Engineer: The target is an antibiotic biosynthesis monooxygenase from Clostridia. The site is a strand near its C-terminus and the helices beside it, and the design is a 67-residue minibinder.

Target sequence: MLWSYLNIMWLRGKYKLCYTVIKVHERNDVKMTNFYVTYTLKDKAARDAFYGEVKTCGVIEKSLAEDGCIRYAYYYPADSENQILLWEQWESRQAQKNHTKQPHFKKLGEIKAKYPMETEILIEDVQV

Starting binder: SDEVIDRYEMLVELDGKEYPAKVEVFANGNLRLRIGNVPNYIVMRIAWKILEYAERRRAEKAAEKKQ

Analyst: All structures and outcomes here are computed predictions, so real binding may differ. The binder's third strand pairs with target Thr119, Ile121 and Ile123 through backbone hydrogen bonds, while its helix lies against the target's helices. Each step mutates the binder and is compared with the parent sequence, the best design so far.

Engineer: Binder Asn30 touches target Glu124, Arg34 forms a salt bridge with target Glu120, and Trp48 meets target Arg93, Gln96 and Lys97. How's binding affected by valine, leucine and phenylalanine in their respective places?

Analyst: Negatively, by prediction. The variant has no reliable placement, so its contacts are unknown. Losing arginine's charge or tryptophan's hydrogen bond donor might contribute.

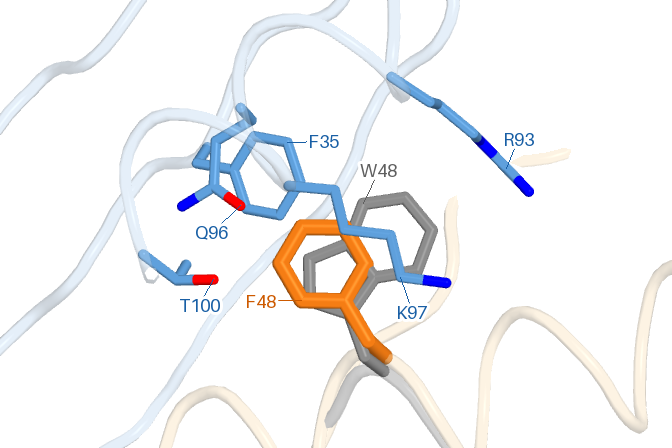
Phenylalanine (orange) in place of Trp48 (gray), overlaid on the parent's pose near target Arg93, Gln96 and Lys97 (blue). Only one of the repeated predictions is pictured each time, with dashes for its possible hydrogen bonds; the description keeps to bonds found in a majority of the models.

Engineer: Binder Leu31 and Leu33 pair with the target strand, and Glu55 bridges to target Arg93. Can you tell me whether phenylalanine, alanine and glutamine in their respective places damage the interface?

Analyst: Yes, predicted binding suffers greatly. No trustworthy arrangement emerges, so altered strand packing can't be separated from the lost charge.

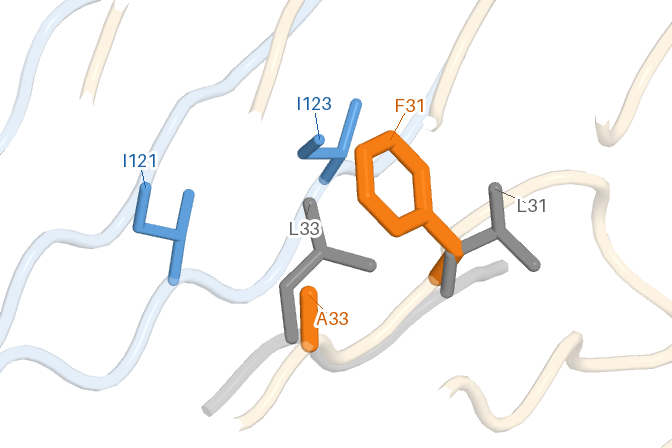
Phenylalanine and alanine in place of Leu31 and Leu33, overlaid on the parent's pose near target Ile121 and Ile123.

Engineer: Binder Lys66, at the helix's end, has no lasting target contact. Does alanine in its place make a poorer binder?

Analyst: No, it is a better predicted binder and becomes the parent sequence. The binder shifts, but alanine makes no lasting contact either, leaving the gain unexplained.

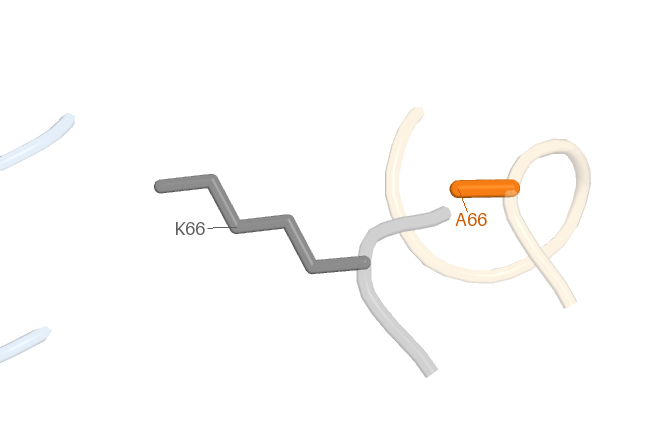
Alanine in place of Lys66, with no target residue close enough to draw.

Engineer: Binder Arg32 rests against target Glu120, and Glu55 pairs with target Arg93. How's binding affected by tyrosine in place of Arg32 and glycine in place of Glu55?

Analyst: Predicted binding falls sharply. Tyrosine hydrogen-bonds to target Glu120, but the salt bridges from binder positions 34 and 55 vanish. Glycine may also loosen the helix.

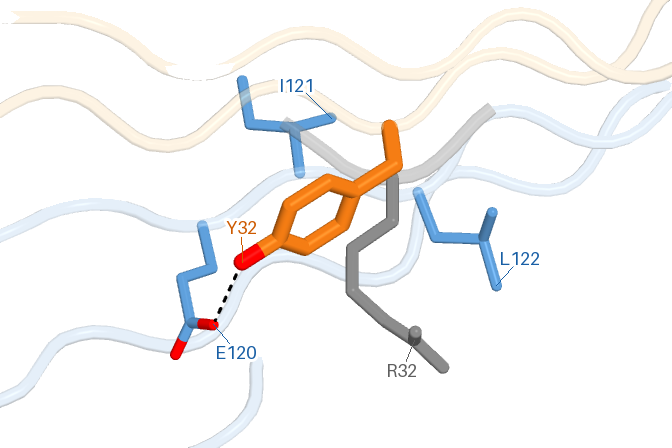
Tyrosine in place of Arg32, near target Glu120, Ile121 and Leu122.

Engineer: Binder Phe26 grazes target Leu122, Leu33 packs against target Ile121 and Ile123, and Arg56 has no steady partner. Do isoleucines in place of Phe26 and Leu33, with lysine in place of Arg56, damage the interface?

Analyst: Yes, binding is expected to suffer. Binder Ile33 keeps the backbone bond but loses the packing, while the other two change little. The binder shifts and picks up target Ile8. No single cause is isolated.

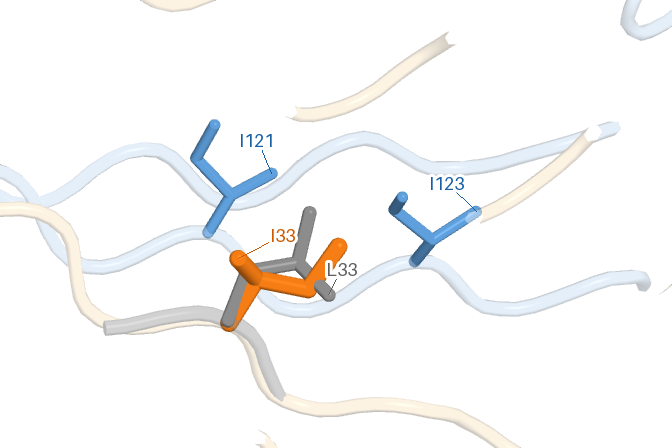
Isoleucine in place of Leu33, near target Ile121 and Ile123.

Engineer: Is the binder poorer with isoleucine in place of that same Leu33 and alanine in place of Arg34, the partner of target Glu120?

Analyst: Yes, it is predicted to be poorer. The backbone bond at position 33 survives, but its packing and the salt bridge go. Alanine is probably too short to hold target Glu120.

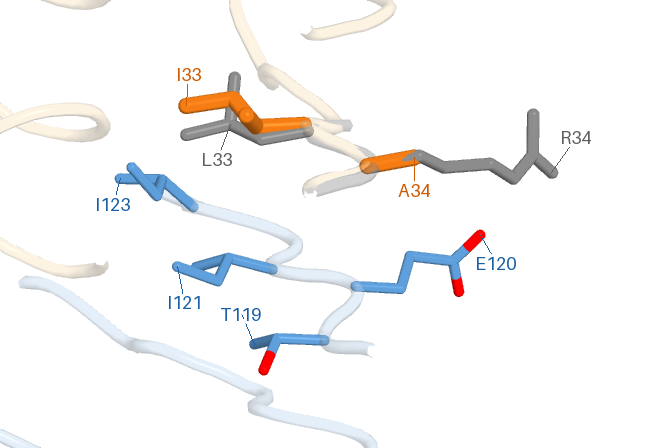
Isoleucine and alanine in place of Leu33 and Arg34, near target Glu120, Ile121 and Ile123.

Engineer: Binder Leu14 has no steady contact, Arg32 meets target Glu120, and loop residue Gly36 skims target Met117 through Thr119. How's binding affected by tryptophan, tyrosine and histidine in their respective places?

Analyst: Very negatively, in the prediction. Tyrosine hydrogen-bonds to target Glu120, histidine to target Glu118, and tryptophan finds no partner. The added bonds don't explain the loss, though both variants with binder Tyr32 fare badly.

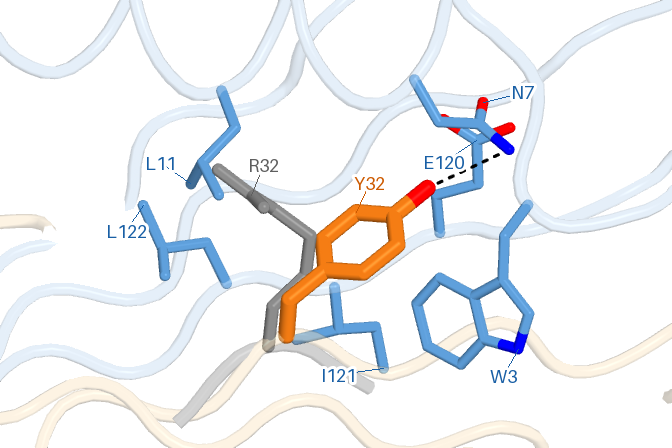
Tyrosine in place of Arg32, with target Trp3, Asn7, Leu11 and Glu120.

Engineer: Binder Asn37, in the loop, touches target Pro116 and hydrogen-bonds to the backbone of target Met117. Can you tell me whether aspartate in its place does damage?

Analyst: No, predicted binding holds, and the parent sequence stays. Aspartate has a similar shape and keeps both contacts, which probably explains the tolerance.

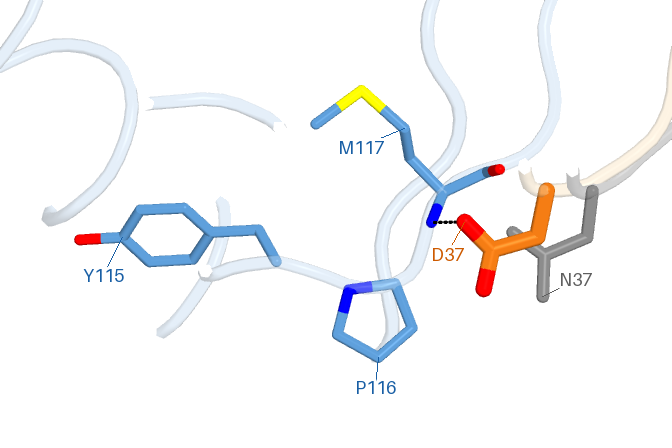
Aspartate in place of Asn37, near target Tyr115, Pro116 and Met117.

Engineer: Binder Leu51, on the helix, leans on target Ile123. Does arginine in its place make a poorer binder?

Analyst: Yes, a far poorer one by prediction. Arginine hydrogen-bonds to target Thr33 and bridges to target Asp125, but lies against positively charged target Arg93. The binder shifts, losing its Val43 contact with target Thr119 and its Glu52 bridge to target Lys97. In this parent, those losses may outweigh the gains.

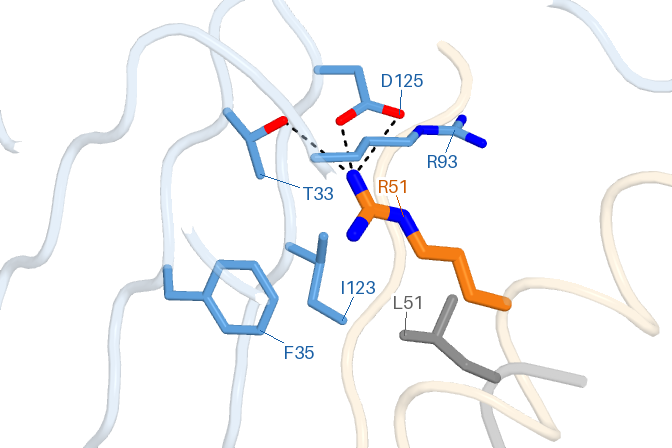
Arginine in place of Leu51, near target Thr33, Arg93 and Asp125.

Engineer: How's binding affected by alanine alone in place of Arg34, which packs and pairs with target Glu120?

Analyst: Modelled binding drops steeply. Alanine hardly reaches the target, suggesting that arginine's packing, charge or both matter. The loss is milder alongside binder Ile33, so these neighbours may influence each other.

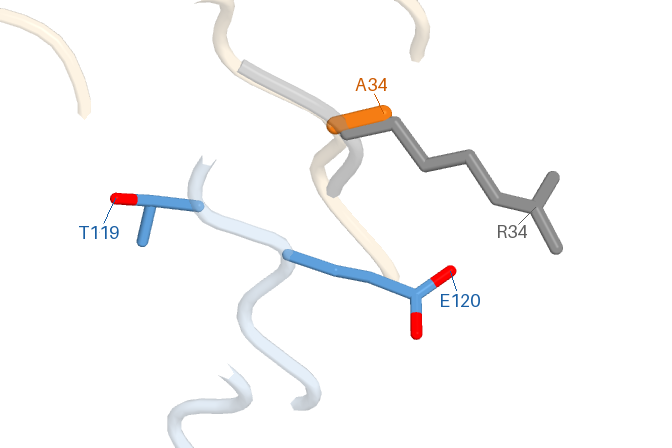
Alanine in place of Arg34, near target Thr119 and Glu120.

Engineer: Binder Trp48 lies against target Arg93 and Lys97 and hydrogen-bonds to target Gln96. Does tyrosine in its place damage the interface, together with isoleucine in place of strand residue Leu33 and aspartate in place of loop residue Asn37?

Analyst: No, predicted binding benefits, and all three mutations carry forward. Tyrosine keeps the bond to target Gln96, adds one to the backbone of target Arg93, and reaches target Phe35. The other two keep their hydrogen bonds. A smaller ring with a hydroxyl may suit this partly polar patch, but no variant isolates it.

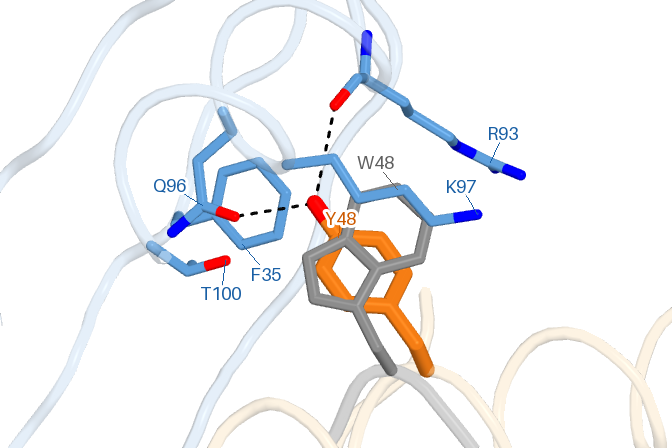
Tyrosine in place of Trp48, near target Phe35, Arg93, Gln96 and Lys97.

Engineer: Binder Leu51 now rests on target Arg93. Is the variant with arginine in its place poorer than this parent sequence?

Analyst: No, it is a better predicted binder and is kept. Arginine packs against target Arg93 despite their like charges. Binder Leu31 gains packing with target Ile123, and binder Tyr48 with target Gln96, though its bond to the target backbone goes. The reversal suggests that the three preceding mutations change how arginine is accommodated.

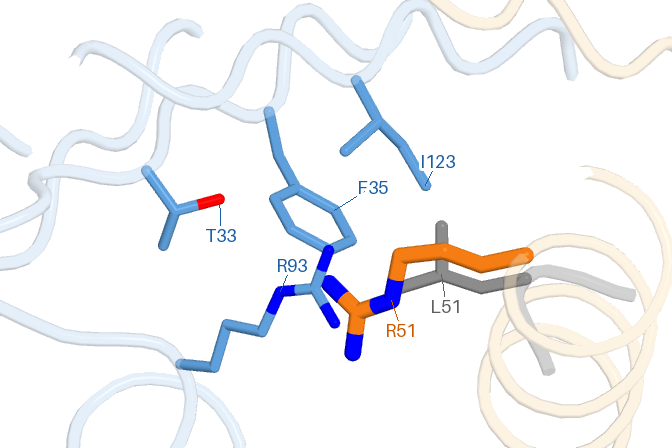
Arginine in place of Leu51, near target Phe35, Arg93 and Ile123.

Engineer: Binder Leu11 has no steady contact, and Val43 only brushes target Thr119 and Ile121. How's binding affected by threonine in place of Leu11 and isoleucine in place of Val43?

Analyst: It isn't, really, by prediction, and neither is kept. Isoleucine's extra carbon seems to firm up contact with target Thr119, without a net gain.

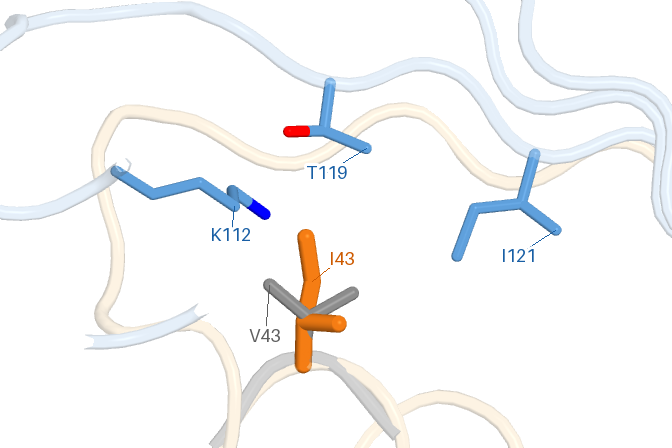
Isoleucine in place of Val43, near target Lys112, Thr119 and Ile121.

Engineer: Binder Asp37 hydrogen-bonds to target Met117, and Asn40 to target Lys112. Can you tell me whether alanine in place of Asp37 and proline in place of Asn40 do damage?

Analyst: No, binding is expected to hold, and the parent sequence stays. Both bonds disappear, while proline nestles against target Gly109, Lys112 and Ala113. Proline often suits the start of a helix, which may compensate.

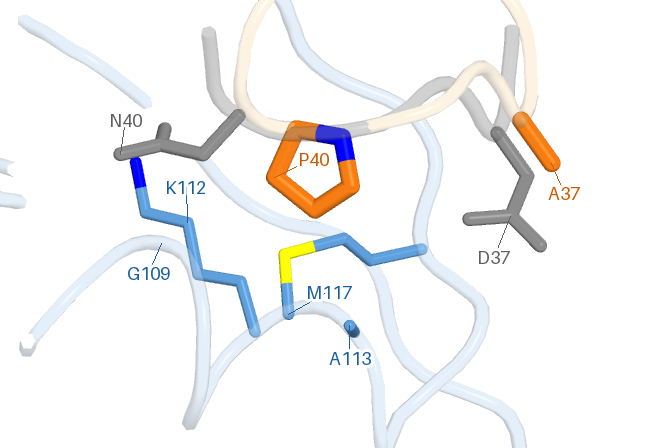
Alanine and proline in place of Asp37 and Asn40, near target Gly109, Lys112, Ala113 and Met117.

Engineer: Neither Tyr41 nor Ile50 on the binder's helix steadily touches the target. Is the binder poorer with aspartate in place of Tyr41 and valine in place of Ile50?

Analyst: No, it is predicted to be better, and both carry forward. Aspartate just grazes target Phe105, valine has no steady contact, and binder Val43 regains target Thr119. The benefit may be indirect, through how the helix sits.

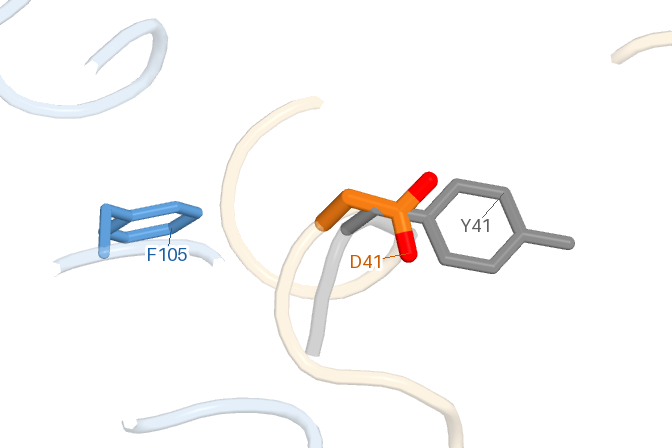
Aspartate in place of Tyr41, near target Phe105.

Engineer: Binder Leu31 holds target Ile123 through a backbone bond and packing. How's binding affected by tyrosine in its place?

Analyst: Negatively, in the prediction. Both contacts persist, so they don't explain it. The binder shifts, perhaps to fit the bulkier ring.

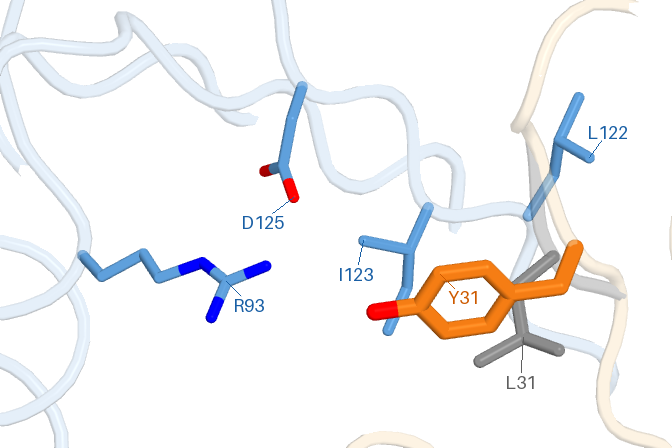
Tyrosine in place of Leu31, near target Arg93, Ile123 and Asp125.

Engineer: Binder Asp6 has no steady partner, Arg34 bridges to target Glu120, and Asn40 bonds to target Lys112. Do glutamate, phenylalanine and glutamine in their respective places damage the interface?

Analyst: No, modelled binding holds, though none is kept. Glutamine bonds to the backbone of target Phe105, and phenylalanine lies against target Glu120 without a salt bridge. Bulk may therefore supply much of what alanine lacks at position 34, unless the other mutations mask a loss.

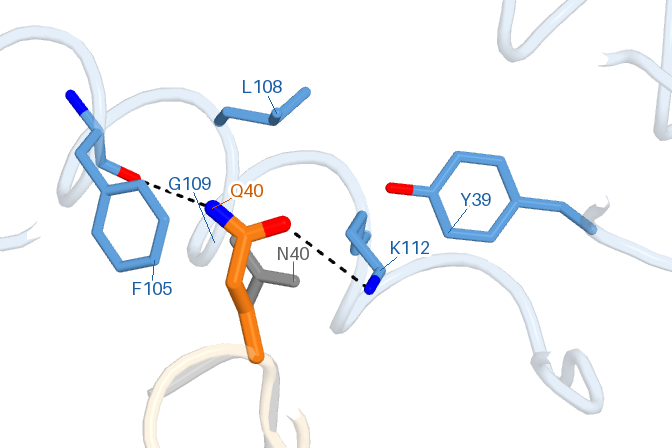
Glutamine in place of Asn40, near target Phe105, Leu108, Gly109 and Lys112.

Engineer: Binder Arg51 sits against target Arg93. Does histidine in its place make a poorer binder?

Analyst: Yes, a poorer predicted binder. Histidine hydrogen-bonds to target Arg93 and touches target Ile123, but binder Glu55 loses its bridge to that arginine. This may cost more than relieving the like charges gains.

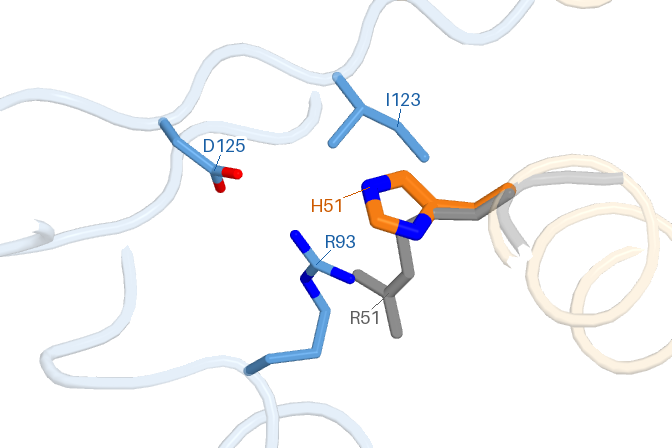
Histidine in place of Arg51, near target Arg93, Ile123 and Asp125.

Engineer: Which design is best overall?

Analyst: The one with Ile33, Asp37, Asp41, Tyr48, Val50, Arg51 and Ala66. It is predicted to bind far better than the start, with a confidently modelled interface.

Final binder: SDEVIDRYEMLVELDGKEYPAKVEVFANGNLRIRIGDVPNDIVMRIAYKVREYAERRRAEKAAEKAQ

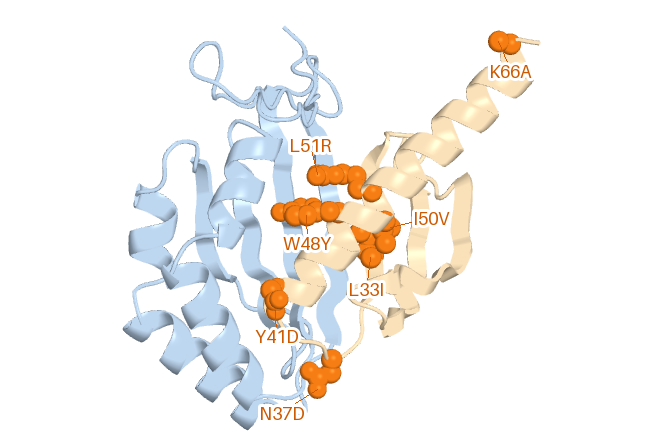
The final complex, with the target pale blue, the binder pale orange and the changed side chains as orange spheres.

Engineer: What does this target want from a binder?

Analyst: The predictions favor a strand whose positions 31, 33 and 35 pair with target Ile123, Ile121 and Thr119. Leucine suits position 31, and arginines at 32 and 34 suit target Glu120, although phenylalanine at 34 passes in one combination. On the helix, they favor Met44 against target Phe35 and Phe105, Tyr48 bonded to target Gln96, and Glu55 paired with target Arg93. Binder positions 37, 40 and 43 appear tolerant, while Arg51 helps only in the parent carrying Ile33, Asp37 and Tyr48.

They disfavor alanine at binder position 34, tyrosine at 31 and histidine at 51. Tyrosine at 32 and removing Glu55 also look risky, though both appear only alongside other mutations. Above all, they caution against adding a hydrogen bond at the expense of an existing salt bridge.